Researcher: A lone tyrosine stands among the leucines, valines and alanines of a mostly helical site on MobC, a mobilisation protein from Cryptosporangium aurantiacum.

The target sequence is: MRGRDRRHRSPARIHRVNLRFDDDEFDAVSDAATAAGLTTAGYCAETALATARGHQRAGDSTLVLRALAKELFGARAAVNRVGSNVNQVAAAFHGTGLVPEYAQAAIELCLRTVERLDSVVAELRRRLG

The starting design, a two-helix minibinder of 63 residues, is: PSIFEIIKLLAKLFKLLAGVSAIVSSESDDDDDDSSSEAFKELKEDIEDVLDDLIKAIIKMLD

The predicted pose of the binder on its target:
């Protein structure tokens, strides 16, 4: 039984690619094409195009996730600067006994915030890898 | 949940962190210490809420 070729396009497709397979390769591709209801040529063209488009889409998704990771690293750096400023104030007042009561809580908030941001960045890295 | 929503939450987080830095840098001797402590408590709660929203939005976007 003859498989169906890809849907007709306007303008017609003009570029041709010649492919060669050994017997095992041809059997595998022909079986997959038959299961998909396509000719061998139609199957090869459609799957190659889908793969190329998937790589392009994966590249676009990677750019968005990389931009997000950059913003999260920026947020982490900002939290570290606040924590460092608080720590410097606390150290300056240590010998005087005038450390503001909320200084320790502010340091703890900064440390906790960095921890939470690092967890999200780790998840992003898993999705990018 | 879009990338714009996440960027808005990050901008809010930066603003709140600047508030913490401002309170700490103003340094009060006596009477202002109670006012600064209350302001810090409010900032801390707001920061924690924004982080909760941010993490939730990022996780949902990754699904």
């Amino acid at each position: 039984m003859r498989g169906r070729d890809r849907r007709h396009r306007s303008p017609a497709r003009i570029h041709r690619v010649n492919l060669r397979f050994d017997d095992d390769e041809f059997d595998a591709v022909s079986d997959a094409a038959t299961a998909a209801g396509l000719t061998t040529a139609g199957y090869c063209a459609e799957t190659a195009l889908a793969t190329a488009r998937g790589h392009q889409r994966a590249g676009d998704s990677t750019l968005v996730l990389r931009a997000l990771a950059k913003e999260l690293f920026g947020a982490r750096a900002a939290v570290n600067r606040v924590g460092s400023n608080v720590n410097q104030v606390a150290a300056a007042f240590h010998g005087t006994g005038l450390v503001p009561e909320y200084a320790q809580a502010a340091i703890e908030l900064c440390l906790r915030t960095v921890e939470r941001l690092d967890s999200v960045v780790a998840e992003l890295r898993r999705r990018l890898g | 949940p879009s990338i714009f929503e996440i960027i808005k939450l990050l901008a809010k987080l930066f603003k709140l962190l600047a508030g913490v830095s401002a309170i700490v840098s103003s340094e009060s001797d006596d009477d202002d210490d109670d006012s600064s402590s209350e302001a810090f408590k409010e900032l801390k709660e707001d920061i924690e809420d924004v982080l909760d929203d941010l993490i939730k939005a990022i996780i949902k976007m990754l699904d």

Modeller: Every structure here, and every effect on binding, is predicted by computation rather than measured.

Researcher: In the binder's second helix, Leu51 rests against target Thr113 and Arg116. What does Leu51→Val do?

Modeller: The variant outperforms the start in silico and becomes the baseline. Val51 keeps only the Arg116 contact, while binder Leu17 gains one with target Val82. A smaller hydrophobic side chain may let the helices settle differently against the target.

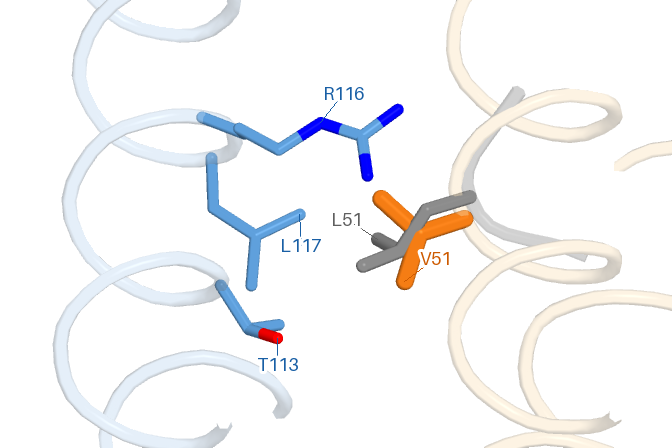
Leu51→Val beside target Thr113, Arg116 and Leu117, with the old side chain gray, the new one orange and target residues blue. The close-ups each come from a single predicted structure, whose polar contacts are dashed; the text follows the consensus of the predictions, so the two can differ.

Researcher: Binder Ser36 touches target Tyr102, and binder Leu54 grazes target Leu72 and Leu117. How about Ser36→Phe with Leu54→Met?

Modeller: The calculation disfavors the pair, so the baseline stands. The binder cannot be placed reliably. Phenylalanine might crowd the tyrosine, but its effect cannot be separated from the methionine's.

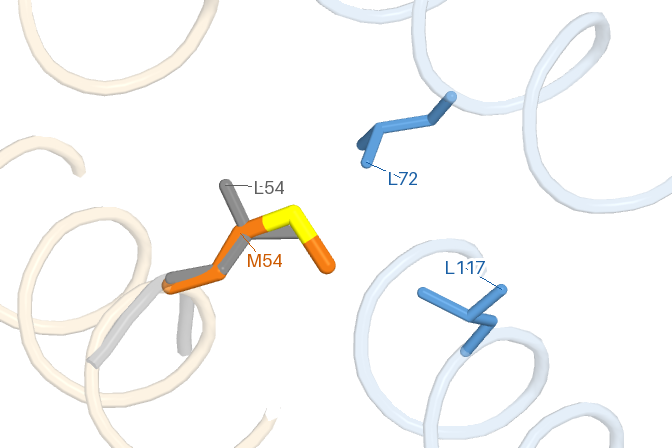
Leu54→Met with target Leu72 and Leu117.

Researcher: Ser28, in the binder's loop, has no lasting target contact, while binder Asp52 forms a salt bridge with target Arg116. What comes of Ser28→Leu plus Asp52→Phe?

Modeller: The modelled interaction gets much weaker, with no dependable structure. Phenylalanine cannot form that salt bridge, which is a plausible cause, though the loop change may contribute.

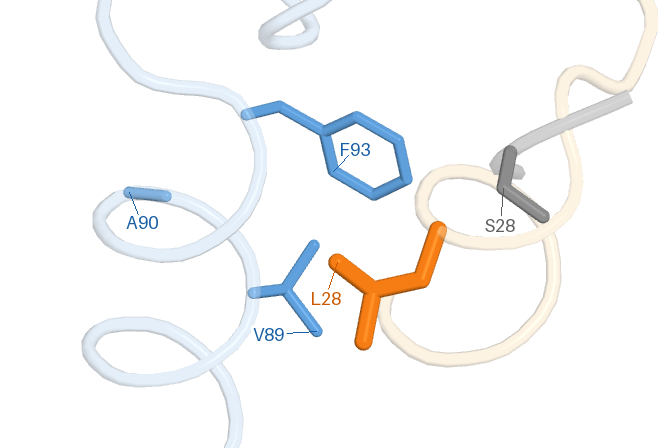
Ser28→Leu, laid onto the earlier design's pose, with target Val89, Ala90 and Phe93.

Researcher: And Ile23→Val with Glu48→Arg? Binder Ile23 lies against target Tyr102, and binder Glu48 against target Leu109.

Modeller: That variant underperforms by a wide margin in silico, and its placement is uncertain. Valine may fall short of the tyrosine, and the new arginine may be repelled by target Arg116. Either could account for the result.

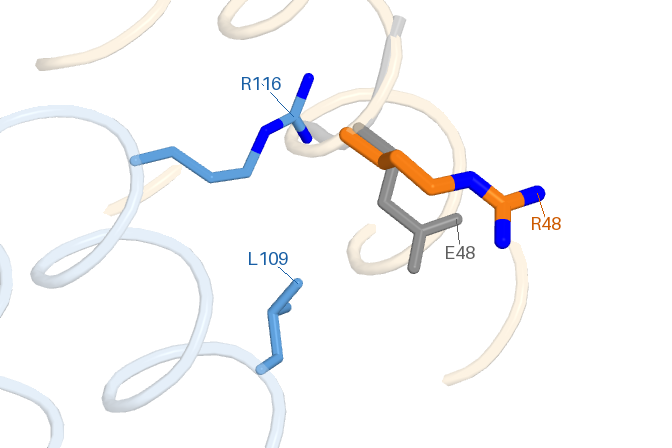
Glu48→Arg, superimposed on the earlier design's pose, with target Leu109 and Arg116.

Researcher: Binder Phe40, in the second helix, covers target Tyr102, Ala105, Ala106 and Leu109. How does Phe40→Trp fare?

Modeller: It is disfavored by the calculation. Tryptophan keeps the tyrosine and alanines but loses Leu109. Binder Glu48 also leaves Leu109 and binder Ser36 leaves Tyr102, although binder Leu10 gains target Glu71. The larger ring seems to disturb the packing around it.

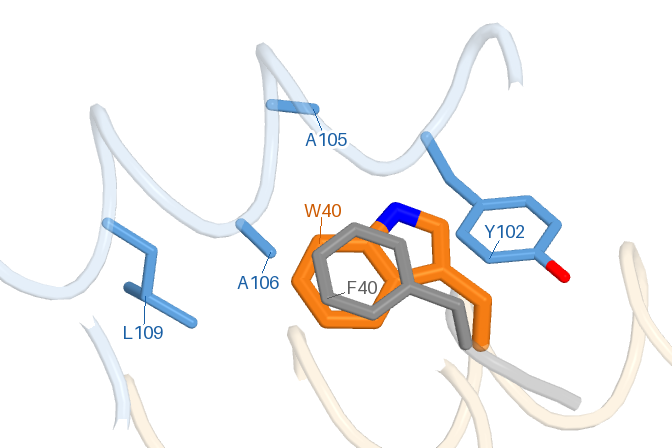
Phe40→Trp among target Tyr102, Ala105, Ala106 and Leu109.

Researcher: Farther along that helix, Ile58 meets target Leu68, Leu72 and Val120. What happens with Ile58→Val?

Modeller: The modelled interaction weakens, and no reliable arrangement emerges. Valine is one carbon smaller and may fill this hydrophobic patch less well, at least in the present baseline.

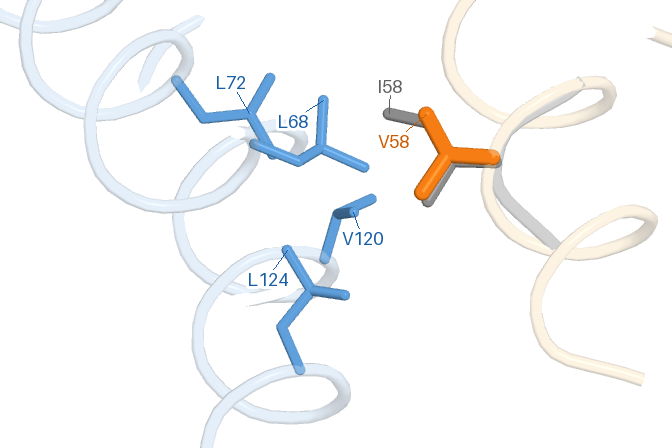
Ile58→Val, laid onto the earlier design's pose, with target Leu68, Leu72, Val120 and Leu124.

Researcher: What about Ile23→Tyr, where the binder's first helix touches target Tyr102?

Modeller: The calculation strongly disfavors it and yields no trustworthy complex. Aromatic rings can stack, but only with suitable room and orientation. This spot may fit isoleucine's shape better than a large ring with a polar tip.

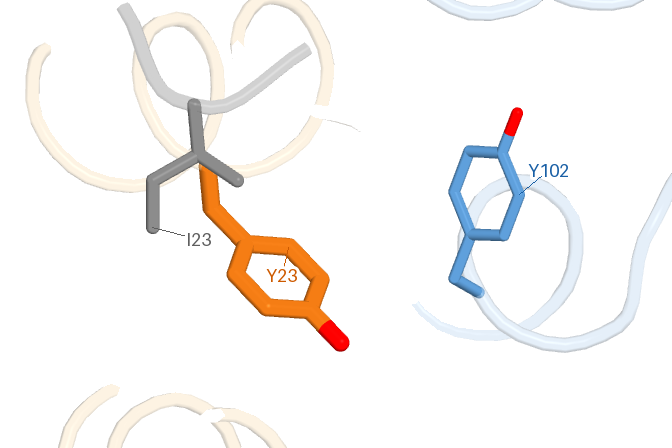
Ile23→Tyr next to target Tyr102.

Researcher: Binder Val51 leans on target Arg116. What is the effect of Val51→Asp?

Modeller: It falls far below the baseline in silico, and its contacts cannot be read with confidence. A nearby arginine does not guarantee a salt bridge. Valine probably meets the hydrocarbon stretch of Arg116, where burying a charge would be costly.

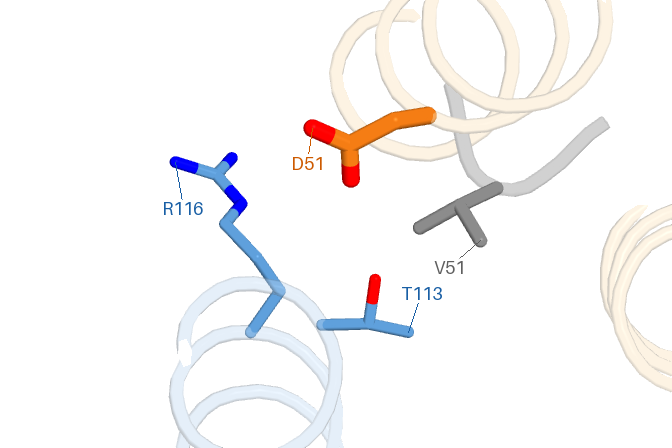
Val51→Asp with target Thr113 and Arg116.

Researcher: Ser37, early in the binder's second helix, only brushes target Tyr102. How does Ser37→Ile compare?

Modeller: It underperforms in silico, leaving the binder's position unsettled. So faint an original contact does not explain the loss.

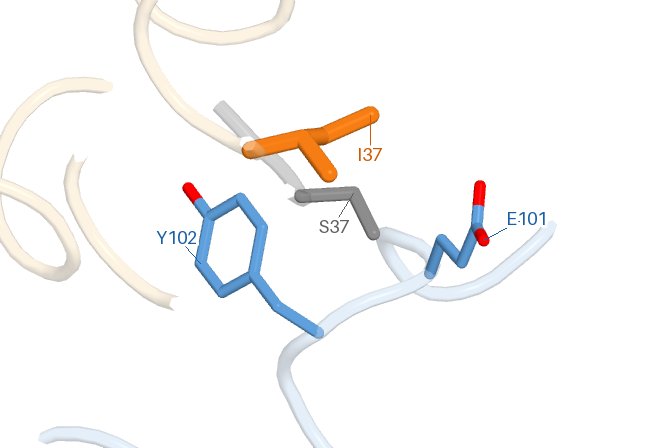
Ser37→Ile near target Glu101 and Tyr102.

Researcher: Leu17, in the binder's first helix, sits on target Ala78, Val79 and Val82, and binder Leu54 still skims target Leu72 and Leu117. What of Leu17→Glu with Leu54→Met?

Modeller: The modelled interaction becomes far weaker, with no credible placement. A carboxylate on that nonpolar patch is the likelier problem, but the methionine is not tested alone.

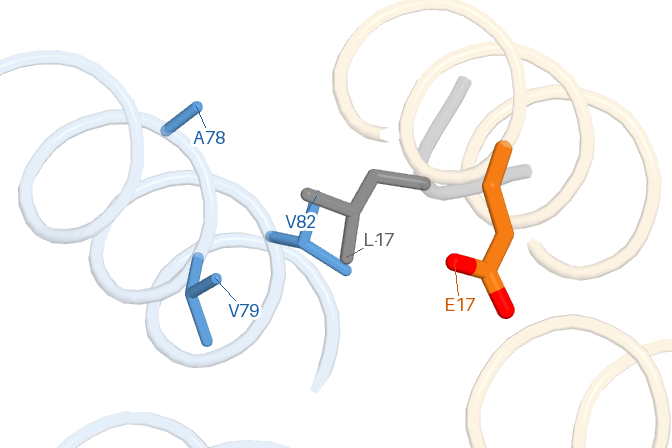
Leu17→Glu, overlaid on the earlier design's pose, with target Ala78, Val79 and Val82.

Researcher: Binder Lys44 lies along target Leu109. What if Lys44→Phe is combined with Leu54→Ala, at that same lightly touching binder leucine?

Modeller: The combination is heavily disfavored by the calculation, and its geometry is unresolved. A rigid ring may not fit where flexible lysine does, or alanine may remove support between the binder's helices.

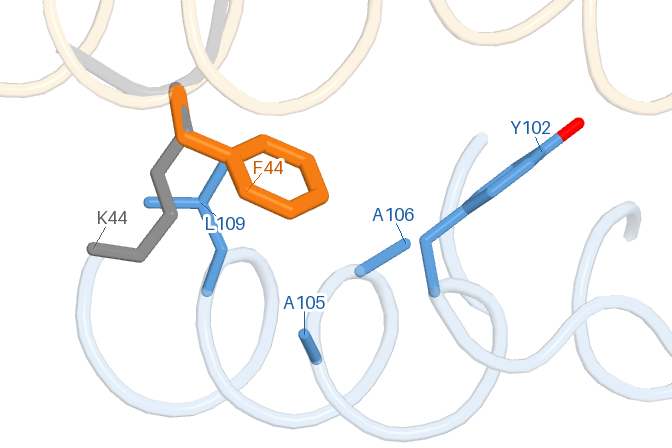
Lys44→Phe, laid onto the earlier design's pose, with target Tyr102, Ala105, Ala106 and Leu109.

Researcher: And Asp52→Trp alone, at the binder's salt bridge to target Arg116?

Modeller: It underperforms severely in silico. There is no dependable structure, but this single change shows that position 52 matters to the prediction. The lost charge pairing, the added bulk or both are likely responsible.

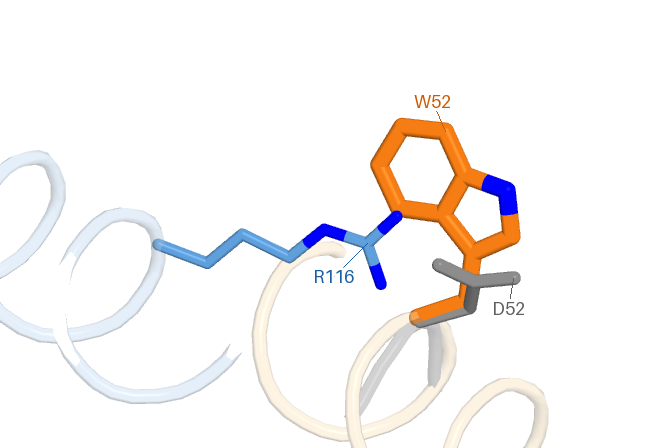
Asp52→Trp beside target Arg116.

Researcher: Ile7, in the binder's first helix, makes no consistent contact with the target. What does Ile7→Arg give?

Modeller: The modelled interaction gets stronger, and the change joins Val51 in the baseline. Arg7 forms a salt bridge with target Glu71, which binder Leu10 now touches too. The long, positive side chain appears to reach a partner that isoleucine cannot use.

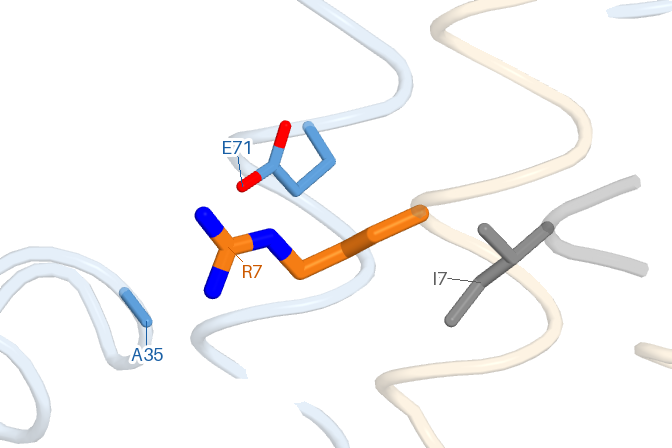
Ile7→Arg with target Ala35 and Glu71.

Researcher: Binder Leu17 contacts target Ala78, Val79 and Val82, and Glu27 in the binder's loop touches target Pro100. How do Leu17→Phe and Glu27→Thr do together?

Modeller: The calculation favors the pair, and both are carried forward. Phe17 gives up Ala78, keeps the valines and reaches target Leu109, Cys110 and Thr113, spanning two target helices. Thr27 rests on target Tyr102 and hydrogen-bonds to it. Binder Val24 also gains Tyr102, while binder Glu48 loses Leu109. Both the wider packing and the hydrogen bond could help, so neither change gets sole credit.

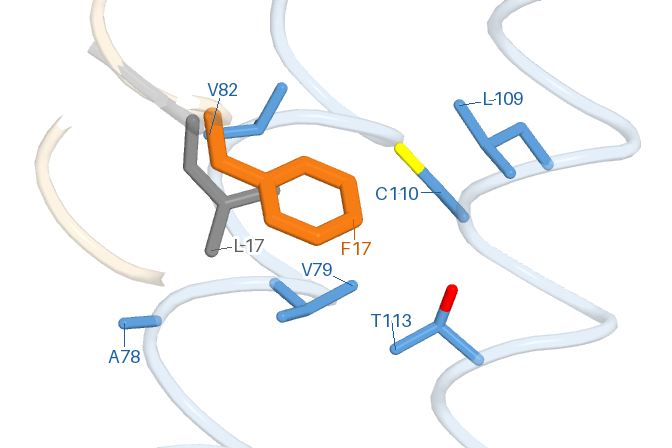
Leu17→Phe among target Ala78, Val79, Val82, Leu109, Cys110 and Thr113.

Researcher: Near the binder's end, Leu62 meets target Leu65, Leu124 and Arg127, with a backbone hydrogen bond to that arginine. Binder Asp52 still pairs with target Arg116. What about Asp52→Tyr with Leu62→Tyr?

Modeller: A much weaker modelled interaction results. Tyr52 holds no steady contact, and Tyr62 keeps Leu65 and Arg127 but loses Leu124 and the hydrogen bond. Both may cost something, and every variant with an aromatic ring replacing Asp52 has been strongly disfavored.

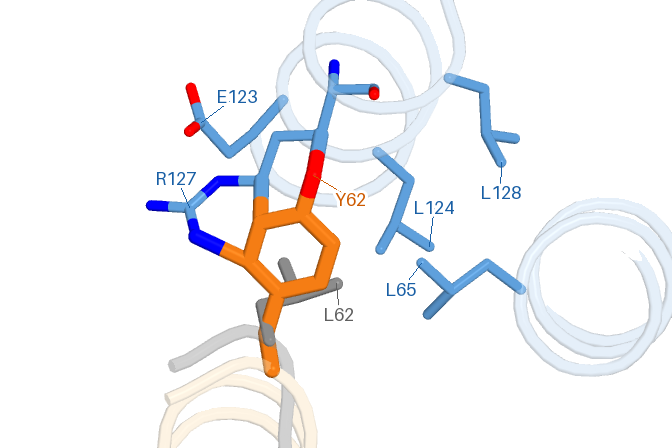
Leu62→Tyr with target Leu65, Glu123, Leu124, Arg127 and Leu128.

Researcher: In the binder's first helix, Ile3 rests on target Val64 and Leu68, while Ser21 just reaches target Val82 and Asn85. What follows from Ile3→Ala with Ser21→Asn?

Modeller: The variant is about level with the baseline in silico and is not kept. Ala3 only grazes Val64, but Asn21 settles against Val82 and Asn85, and both it and binder Ser25 hydrogen-bond to Asn85. The polar gains may offset the lost hydrophobic packing.

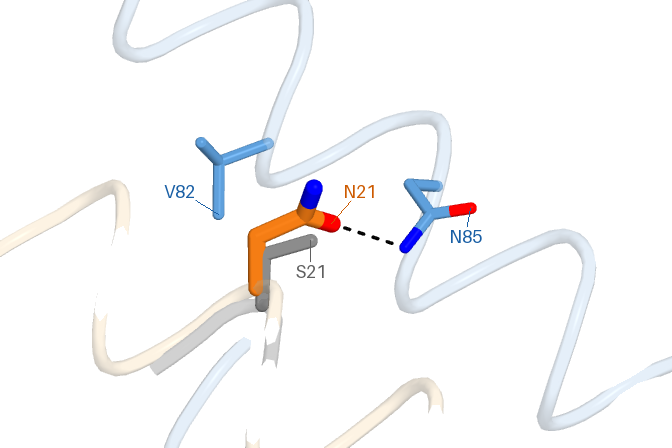
Ser21→Asn beside target Val82 and Asn85.

Researcher: In the same helix, Leu10 now touches target Leu72, and Phe14 lies over target Ala75 and Ala78. How about Leu10→Ile with Phe14→Arg?

Modeller: Together they outperform the baseline in silico, and both are kept. Ile10 retains Leu72. Arg14 stays on Ala75 and hydrogen-bonds to the backbone of target Gly74, though it comes close to the like charge of target Arg81. The bond may outweigh that repulsion, or isoleucine may simply fit better.

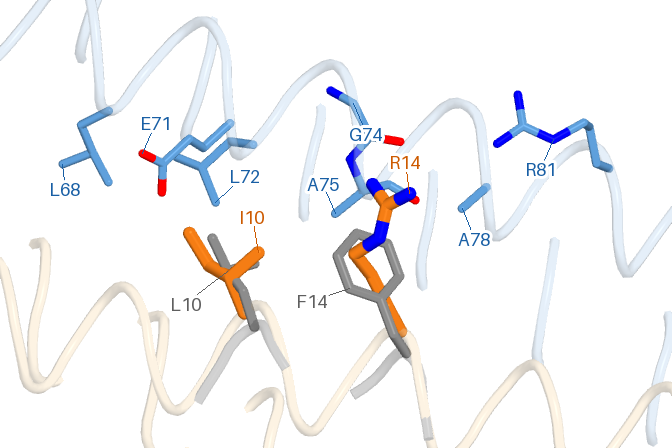
Phe14→Arg and Leu10→Ile with target Leu72, Gly74, Ala75, Ala78 and Arg81.

Researcher: With binder Ile10 on target Leu72 and binder Ile47 on target Leu109, what do Ile10→Phe and Ile47→Met produce?

Modeller: They are sharply disfavored by the calculation. Phe10 adds target Glu71 and Ala75, Met47 keeps Leu109, and binder Met61 gains target Val64. However, binder Arg14 loses both Ala75 and its bond to Gly74, and binder Phe17 loses Leu109. The new ring may displace Arg14, though a cost from methionine cannot be excluded.

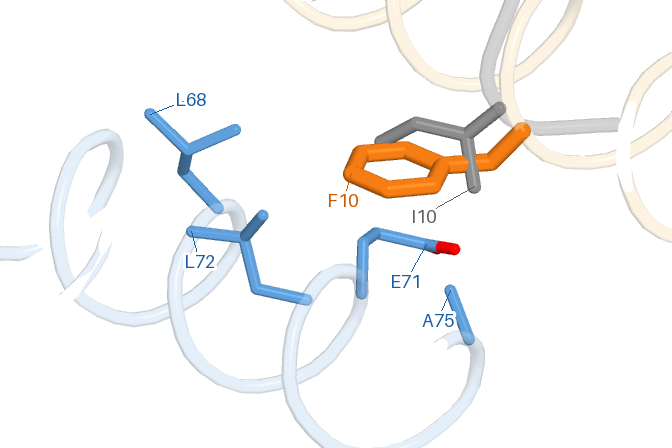
Ile10→Phe with target Leu68, Glu71, Leu72 and Ala75.

Researcher: Binder Val24 contacts target Val86, Val89 and Tyr102, and binder Ile58 contacts target Leu68, Leu72 and Val120. What about Val24→Ala with Ile58→Val?

Modeller: The modelled interaction is essentially unchanged, so the baseline stays. Ala24 keeps only Val86, and Val58 trades Leu72 for target Leu124. Binder Thr27 gains target Pro100, binder Leu54 settles on Leu72, and binder Glu48 forms a salt bridge with target Arg112. These gains may compensate. Since Ile58→Val alone underperforms in an earlier baseline, its effect seems to depend on the surrounding sequence.

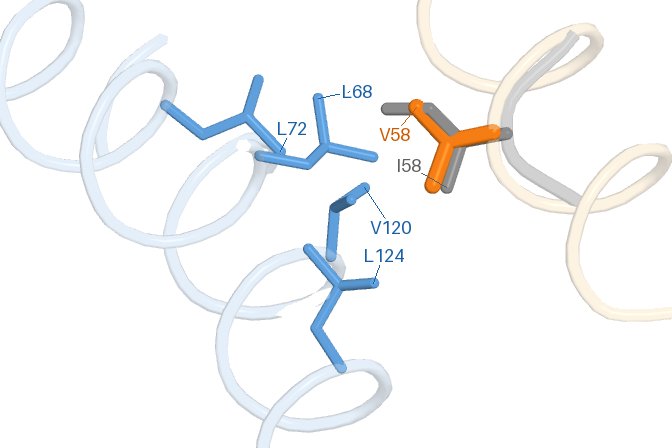
Ile58→Val with target Leu68, Leu72, Val120 and Leu124.

Researcher: Which design comes out best overall?

Modeller: The one carrying Ile7→Arg, Leu10→Ile, Phe14→Arg, Leu17→Phe, Glu27→Thr and Leu51→Val. It far outperforms the start in silico, and its interface is predicted with confidence.

Its sequence is: PSIFEIRKLIAKLRKLFAGVSAIVSSTSDDDDDDSSSEAFKELKEDIEDVVDDLIKAIIKMLD

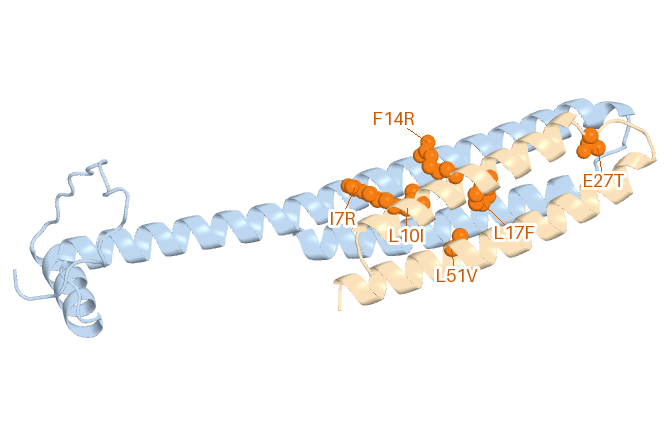
The whole final complex, with the target pale blue, the binder pale orange and side chains that differ from the start as orange spheres.

Researcher: What does this target want from a binder?

Modeller: The predictions favor a closely fitted hydrophobic face on both binder helices. Phe17 spans two target helices, and Phe40 covers the surface from target Tyr102 to Leu109. Aliphatic side chains fill in around them: binder Ile10 on target Leu72, Ile23 on Tyr102, Val51 on Arg116, and Ile58 and Leu62 on the leucine-rich end of the site.

They also favor well-placed polar partners, namely binder Arg7 for target Glu71 and binder Asp52 for target Arg116. Hydrogen bonds from binder Arg14 to target Gly74 and from binder Thr27 to target Tyr102 accompany gains, though each arrives with a second change.

The predictions argue against aromatic replacements for binder Asp52, negative charge at binder position 51 and probably 17, and bulkier side chains at 23, 37 and 40, and possibly 10 and 62. Added size seems to pay only where there is room to use it without dislodging a neighbor.